Client: The target is UPF0102 protein FD169_7, from Bacillota.

Target sequence: MNKQALGQRGEVLACDYLRSTGHHIVCTNYRTRRGEIDIIAIKDGVLTFVEVKYRTDLELGHPAEAITKSKLSKFRITVLEYLQQKEIPAFSDMKFDAITILEYPGQPPQLELFEHILGP

Starting antibody Fv, heavy (HC) and light (LC) chains each numbered sequentially: VH: QVQLVQSGAEVKKPGSSVKVSCKASGGSISSHTVSWVRQAPGQGLEWMGWIIPILRKTNYAQKFQGRVIITADESSNTAYMELNSLKSEDTAVYYCAKKEEVDVEIGGGRKSVFGFIWGQGTMVTVSS VL: DIVLTQTPLSLPVSLGDQASISCRSSQSLVTYDGNTLFHWYLQKPGQSPKLLIYKASNRASGVPDRFSGSGSGTDFTLKISRVEAEDLGVYFCSQDILLKPLTFGAGTKLELK

Predicted complex (target, then binder):
Amino acid sequence: MNKQALGQRGEVLACDYLRSTGHHIVCTNYRTRRGEIDIIAIKDGVLTFVEVKYRTDLELGHPAEAITKSKLSKFRITVLEYLQQKEIPAFSDMKFDAITILEYPGQPPQLELFEHILGP
Amino acid sequence: QVQLVQSGAEVKKPGSSVKVSCKASGGSISSHTVSWVRQAPGQGLEWMGWIIPILRKTNYAQKFQGRVIITADESSNTAYMELNSLKSEDTAVYYCAKKEEVDVEIGGGRKSVFGFIWGQGTMVTVSS
Amino acid sequence: DIVLTQTPLSLPVSLGDQASISCRSSQSLVTYDGNTLFHWYLQKPGQSPKLLIYKASNRASGVPDRFSGSGSGTDFTLKISRVEAEDLGVYFCSQDILLKPLTFGAGTKLELK
Repeated sequence: MNKQALGQRGEVLACDYLRSTGHHIVCTNYRTRRGEIDIIAIKDGVLTFVEVKYRTDLELGHPAEAITKSKLSKFRITVLEYLQQKEIPAFSDMKFDAITILEYPGQPPQLELFEHILGP
Repeated sequence: QVQLVQSGAEVKKPGSSVKVSCKASGGSISSHTVSWVRQAPGQGLEWMGWIIPILRKTNYAQKFQGRVIITADESSNTAYMELNSLKSEDTAVYYCAKKEEVDVEIGGGRKSVFGFIWGQGTMVTVSS
Repeated sequence: DIVLTQTPLSLPVSLGDQASISCRSSQSLVTYDGNTLFHWYLQKPGQSPKLLIYKASNRASGVPDRFSGSGSGTDFTLKISRVEAEDLGVYFCSQDILLKPLTFGAGTKLELK
């Protein structure tokens, strides 16, 4: 499976997980010149901005190991650009999370949620 | 459960500044939006501004623009509100309020929902 | 700014009375996913406001079932079926749509006749 197909698989699995926990998917693959957001979802009036990491190897992900200062800066800027749009949904607050997915061949996917991926 | 503890009462002279602290325990100060709201004696609630610490973004009520500074310090788990050029009209109780997941009873069970958790308030008196 | 107009501003009652407080919003408070960002708080003397009803109709933890909230769109009502002494204080409505100013009603003082 090529990297594009693996990325699409990861997003499908993450969206399914988010829906199973009561989220409504607002959009996927939000992109600007400065960065991207994999999933934007809403639950109980709270917008959640999600980074998705999908892996098929034996190393369990530490999301922090794959997240550089430059990547977090781009994510923050892209969120701010999203929020400046005139037609965004009304909401009460925000969350900034990551979902890691490890899928071994022939086994169910192992999903892990990491809250607060944007630190100071 | 998240709790917010504010700094103690202060007496200030006109023209001076005050910096009120709001320390979170049982959760992170930076997880969600923090607002500052004041209440003059016998009056209603007046929003001063909010901070979204993760985005490093603030928004101040127009009345306070240029006089108020709201910050958050993750290392001390504390938010701050500084009000400059104090006047007698600034005499009030100052509250921090933070959105957090709060336990509620729904259909005979407990569930977490987002709601405001308030600090105990800080009385600031401005007199000469 | 979203304006919340609260009536009455003072509500004298006897214990055991039914009480009703209204709040009207200058615009809709409904999110994309159908949540109404409208809340009721009770403030007792010397205390900070405490959440009573969230999202128009849901009681917060520990709030007795004599409190009920109703309404959608722009018109909201808080009812107390049988007022008790512990219910006295000032009731505020609020809305919390983010990126906009947080706004409050002027308050309703529930007090004994």

All structures and outcomes here are model predictions, untested by experiment.

How does the candidate HC K57F + LC L37M fare?

Consultant: It scores above the start and becomes the running best. HC K57 only grazes target L80, whereas phenylalanine rests against it, plausibly a better match for a hydrophobic helix residue. LC M37 keeps the leucine's contact with target S92 but loses F91, which LC T31 picks up. The substitutions arrive together, so neither earns sole credit.

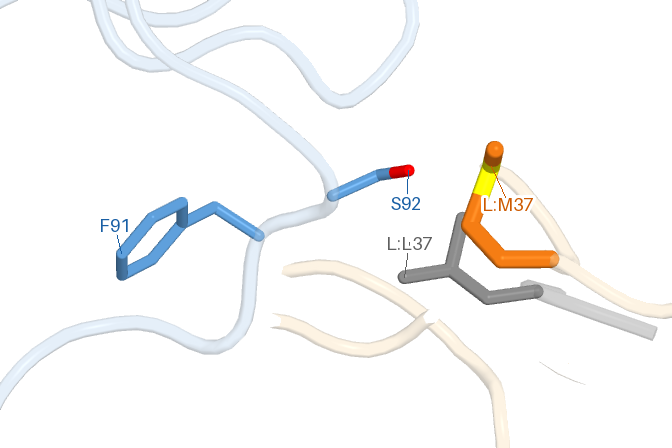
Close-up of LC L37M near target F91 and S92, with the old side chain gray, the new one orange and target residues blue. These views use one predicted model apiece and draw its polar contacts as dashes; the discussion ignores those that don't recur across predictions.

Client: What about HC E101I, in CDR-H3?

Consultant: It scores about level with the running best and is not kept. The glutamate forms a salt bridge with target K95 but sits near the like-charged E115. Isoleucine gives up both and touches target V46 instead, so gains and losses may cancel.

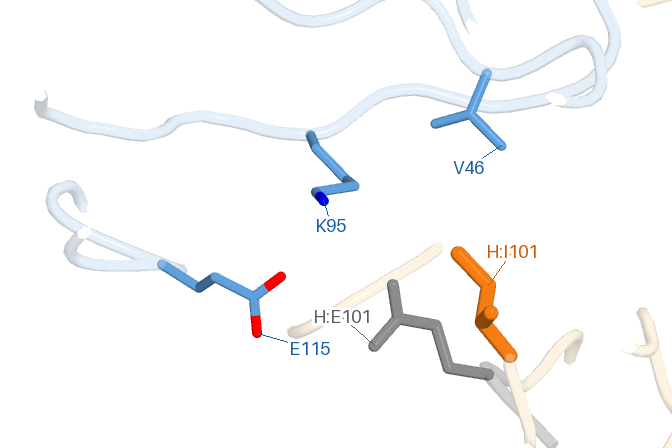
HC E101I with target V46, K95 and E115.

Client: And HC I54E, in CDR-H2?

Consultant: This candidate scores above the running best and replaces it. Glutamate retains the backbone hydrogen bond to target R76 and the contacts with F96 and L118, while also reaching H116. Nearby, HC S30, S31 and R56 gain contacts with target H116 or P120. A polar tip may suit this edge of the site, helping the loops settle against the target's C-terminal stretch.

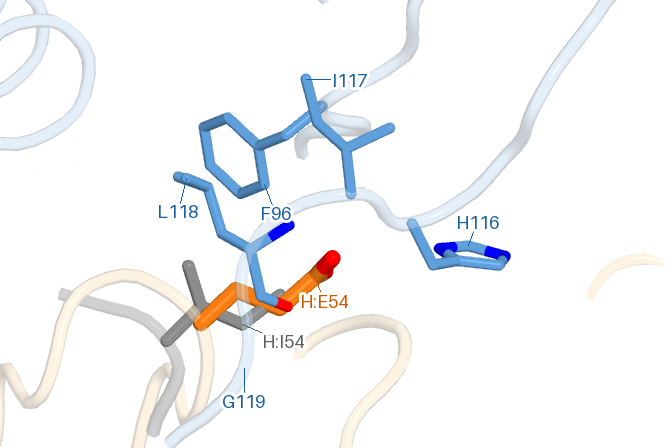
HC I54E with target F96, H116, I117, L118 and G119.

Client: What happens with HC R56H + LC T31A?

Consultant: The pair scores far below the running best and is dropped. Histidine removes a positive charge beside target R76 and keeps the hydrogen bond to the P120 backbone, which looks harmless. Alanine, however, loses the threonine's snug fit against target G45, A90 and F91. The salt bridge from HC E101 to target K95 also disappears. Lost CDR-L1 packing is a plausible cause, though not an isolated one.

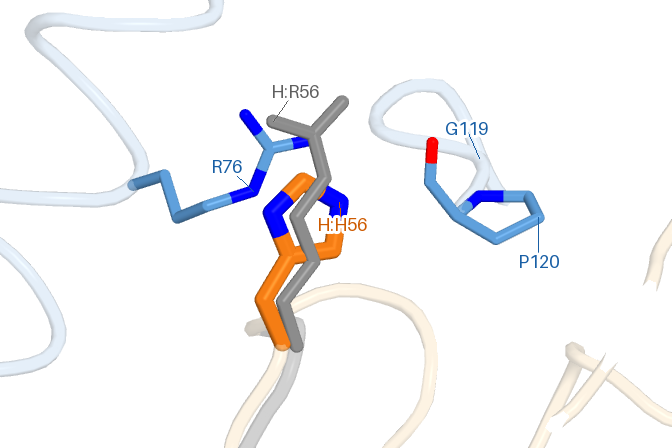
HC R56H with target R76, G119 and P120.

Client: Does LC L98M, in CDR-L3, change anything?

Consultant: The candidate scores roughly the same, so leucine stays. Both residues lie against target F91 and S92 and make a backbone-to-backbone hydrogen bond with F91, which either side chain evidently accommodates. A new hydrogen bond from HC S112 to target D44 brings no clear benefit.

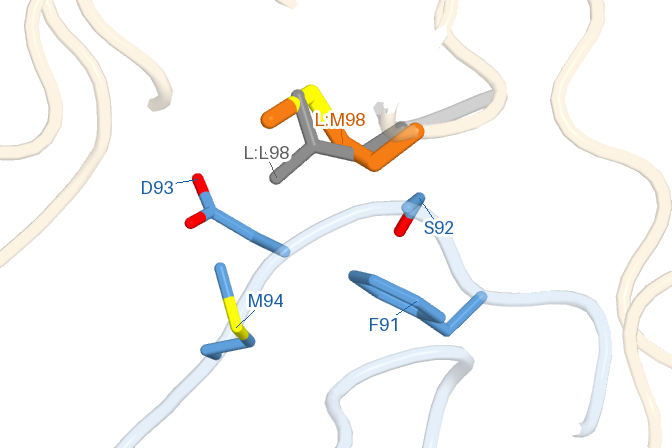
LC L98M with target F91, S92, D93 and M94.

Client: How about HC T33F + HC L55A + LC T31V + LC K55R?

Consultant: That scores far below the running best and is discarded. HC L55 nestles among target V79, L80, M94 and F96; alanine keeps only F96 from that hydrophobic patch, although its backbone bonds to R76. HC F33 loses the threonine's hydrogen bonds to target D93. LC V31 lets go of target G45, while LC R55 preserves a salt bridge with D44. The HC losses look most costly, but their shares cannot be separated.

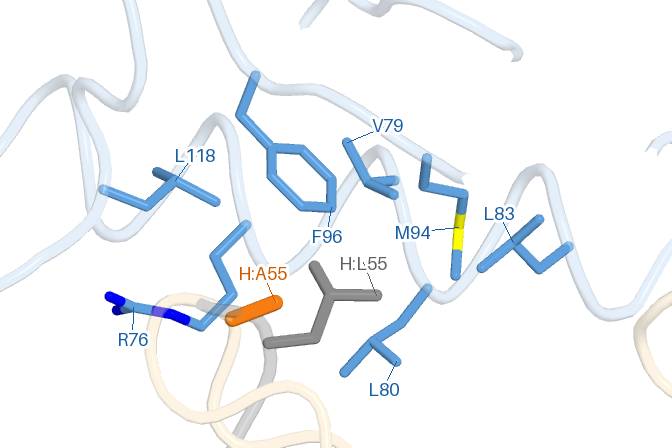
HC L55A with target R76, V79, L80, L83, M94, F96 and L118.

Client: What of HC S31D + HC E54I + HC K111R + LC M37Y?

Consultant: It scores far below the running best, which stands. HC D31 and the restored I54 both loosen their hold on target H116, and contacts with P120 fall away, as does a hydrogen bond from HC T33 to target D93. Neither residue at HC 111 touches the target steadily. LC Y37 adds a hydrogen bond to the target's G45 backbone. Undoing the helpful glutamate probably contributes, but may not explain the whole drop.

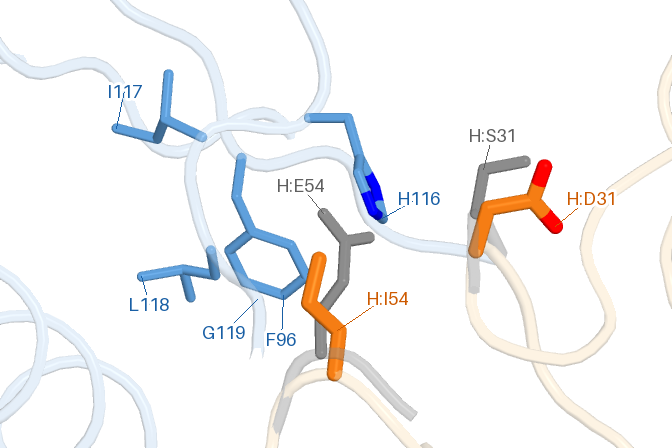
HC E54I and HC S31D with target F96, H116, I117, L118 and G119.

Client: And LC D33G alone, in CDR-L1?

Consultant: Glycine scores below the running best, so aspartate remains. The aspartate touches target H24 and I42 and hydrogen-bonds to the backbone of D44 and G45; glycine merely brushes H24. A carboxylate is well suited to accepting bonds from a loop's backbone amides, so this likely removes an anchor. The HC E101 salt bridge to target K95 goes too.

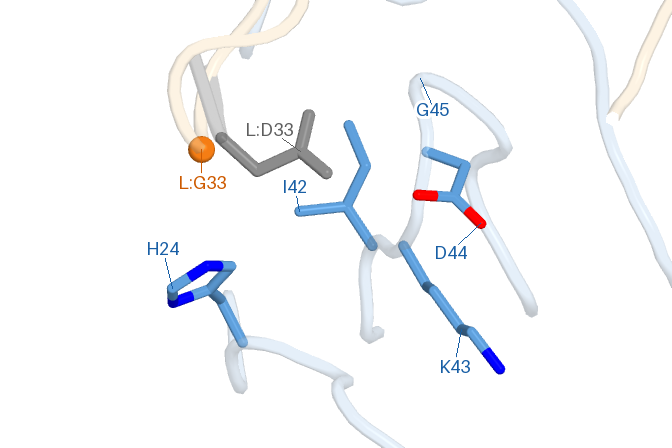
LC D33G with target H24, I42, K43, D44 and G45.

Client: Where does HC S30W + HC H32Y + LC I97L + LC L98M land?

Consultant: It scores above the running best, and all four substitutions carry forward. In CDR-H1, serine's contact with target P120 expands into tryptophan's coverage of G119 and P120, plus a hydrogen bond to the L118 backbone. HC Y32 gives up the histidine's bond to the target's M94 backbone but spans D93, M94, K95 and H116. HC S31 also gains a hydrogen bond to target H116.

LC 97 hardly reaches target F91 either way, and LC M98, neutral by itself earlier, repeats the leucine's contacts. The broad aromatic surfaces are therefore the likelier explanation, though neither is tried alone.

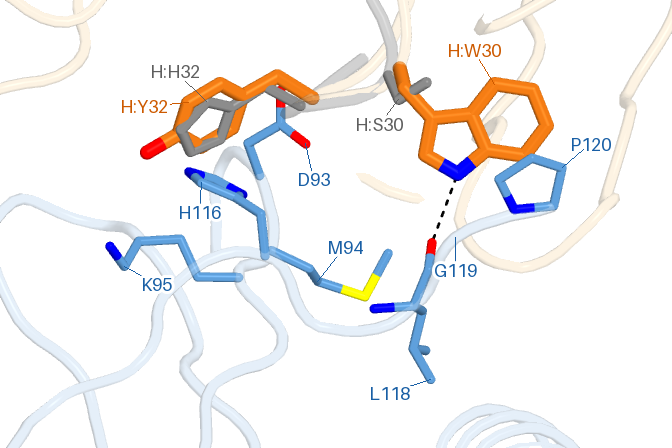
HC H32Y and HC S30W with target D93, M94, K95, H116, L118, G119 and P120.

Client: What does LC N35S do?

Consultant: It scores on a par with the running best and is set aside. Asparagine leans on target D44 and G45; serine still touches D44 and hydrogen-bonds to the G45 backbone. Either small polar residue seems adequate here.

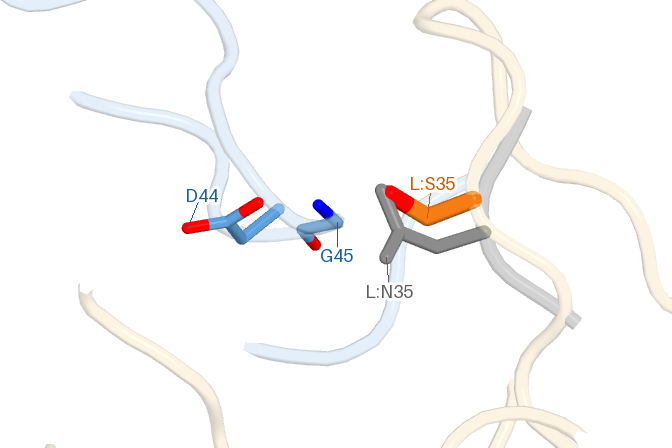
LC N35S with target D44 and G45.

Client: And HC E54R + LC D33F?

Consultant: This scores far below the running best and is dropped. No reliable bound arrangement is predicted, so the new contacts are unknown. HC E54 bonds through its backbone to target R76, and arginine might bring repulsion there. At LC 33, phenylalanine cannot mimic the carboxylate's hydrogen bonding to the target's D44 and G45 backbone. Either change could be responsible.

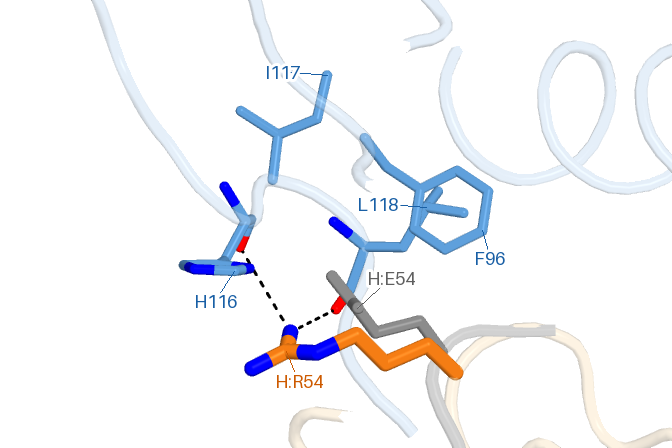
HC E54R with target F96, H116, I117 and L118.

Client: How does HC S112D compare?

Consultant: It scores about even, leaving the running best unchanged. Both serine and aspartate touch target D44. The new pairing of negative charges might be expected to hurt, and the contacts do not explain why it is tolerated.

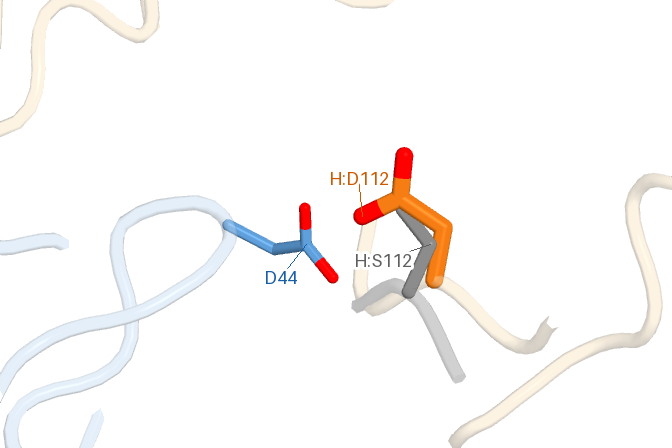
HC S112D with target D44.

Client: What about HC T33R + HC V113L?

Consultant: Together they score much the same as the running best and are not adopted. Arginine trades the threonine's hydrogen bonds to target D93 for a salt bridge with it and a bond to the S92 backbone. Leucine keeps the valine's contact with target V46 and adds D93. Meanwhile, HC Y32 loses target D93, and HC E54 replaces HC S31 in bonding to target H116. It looks like an even exchange.

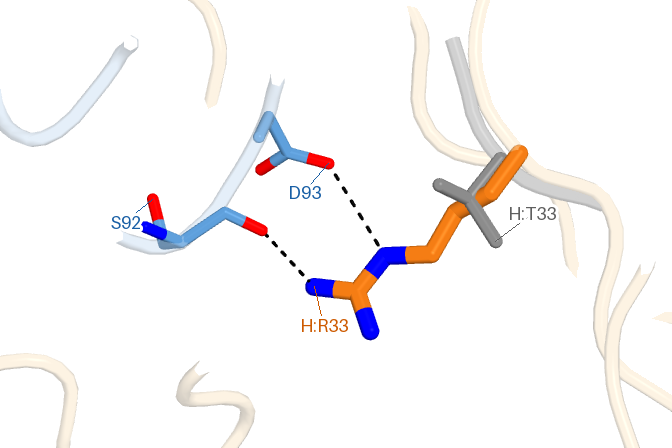
HC T33R with target S92 and D93.

Client: And LC M37F?

Consultant: Phenylalanine scores level with methionine, which stays. The ring extends contact from target S92 to D44 and G45, and HC K99 and LC D96 gain hydrogen bonds to target S92. However, LC K55 loses its bond to the target's D44 backbone, and LC D33 sits near that residue's like charge, perhaps offsetting the gains.

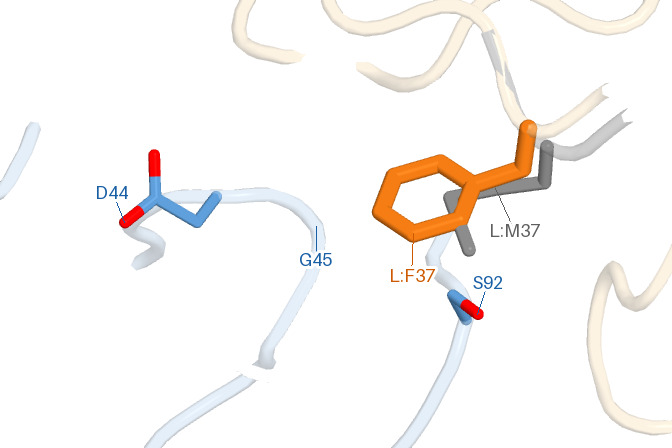
LC M37F with target D44, G45 and S92.

Client: How does HC L55I + HC K99E + LC D33N + LC N35R fare?

Consultant: It scores far below the running best and is not kept. The complex cannot be modelled with confidence, so only the old contacts offer clues. HC K99 bonds to the target's S92 backbone and lies against D93, which could repel glutamate. Isoleucine branches differently from HC L55 and may fit the hydrophobic patch poorly. LC D33N and N35R alter the charge and bulk facing target D44 and G45. No single cause can be assigned.

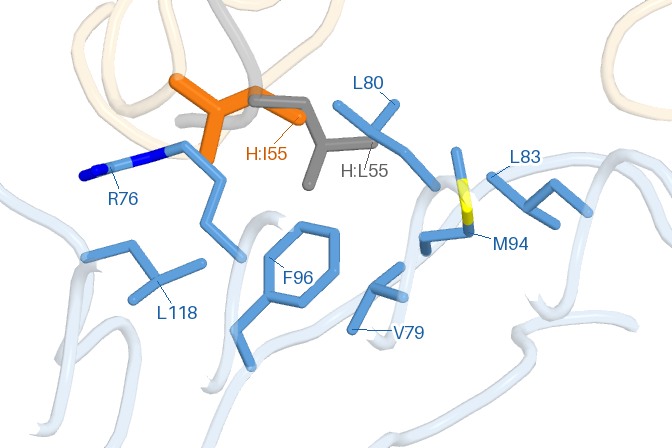
HC L55I laid onto the earlier design's pose, with target R76, V79, L80, L83, M94, F96 and L118.

Client: Which design is best overall?

Consultant: The one carrying HC S30W + HC H32Y + HC I54E + HC K57F + LC L37M + LC I97L + LC L98M. It scores far above the start, with a confidently predicted interface.

Its sequence: VH: QVQLVQSGAEVKKPGSSVKVSCKASGGSIWSYTVSWVRQAPGQGLEWMGWIIPELRFTNYAQKFQGRVIITADESSNTAYMELNSLKSEDTAVYYCAKKEEVDVEIGGGRKSVFGFIWGQGTMVTVSS VL: DIVLTQTPLSLPVSLGDQASISCRSSQSLVTYDGNTMFHWYLQKPGQSPKLLIYKASNRASGVPDRFSGSGSGTDFTLKISRVEAEDLGVYFCSQDLMLKPLTFGAGTKLELK

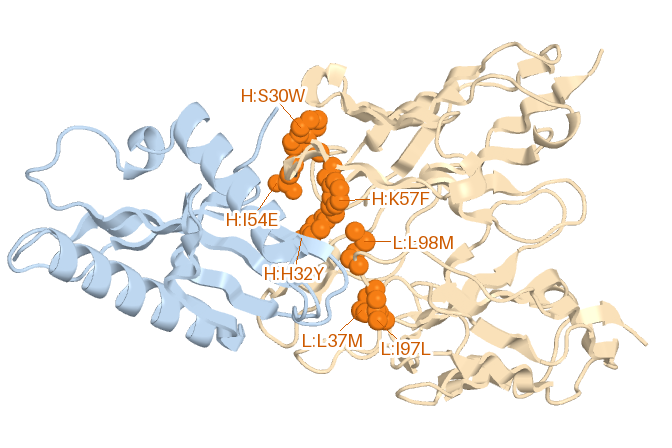
The whole final complex, with the target pale blue, the binder pale orange and side chains that differ from the start as orange spheres.

Client: So what does this target want from a binder?

Consultant: The predictions favor hydrophobic side chains against target V79, L80, M94 and F96, with leucine at HC 55 and phenylalanine alongside at HC 57. Toward the target's C-terminus, they favor glutamate at HC 54 and, as part of a group, aromatics at HC 30 and 32. Target D93 suits polar or positive partners at HC 33 and 99.

Aspartate at LC 33 appears to anchor the target's D44 and G45 backbone. LC T31, leucine or methionine at LC 98, and LC L99 surround target F91. HC 101, HC 112, LC 35 and LC 37 tolerate some variation.

The predictions argue against removing the LC 33 side chain. On weaker evidence from combined substitutions, they also disfavor shrinking HC 55 or LC 31, placing phenylalanine at HC 33 or LC 33, and reversing the charge at HC 54 or HC 99.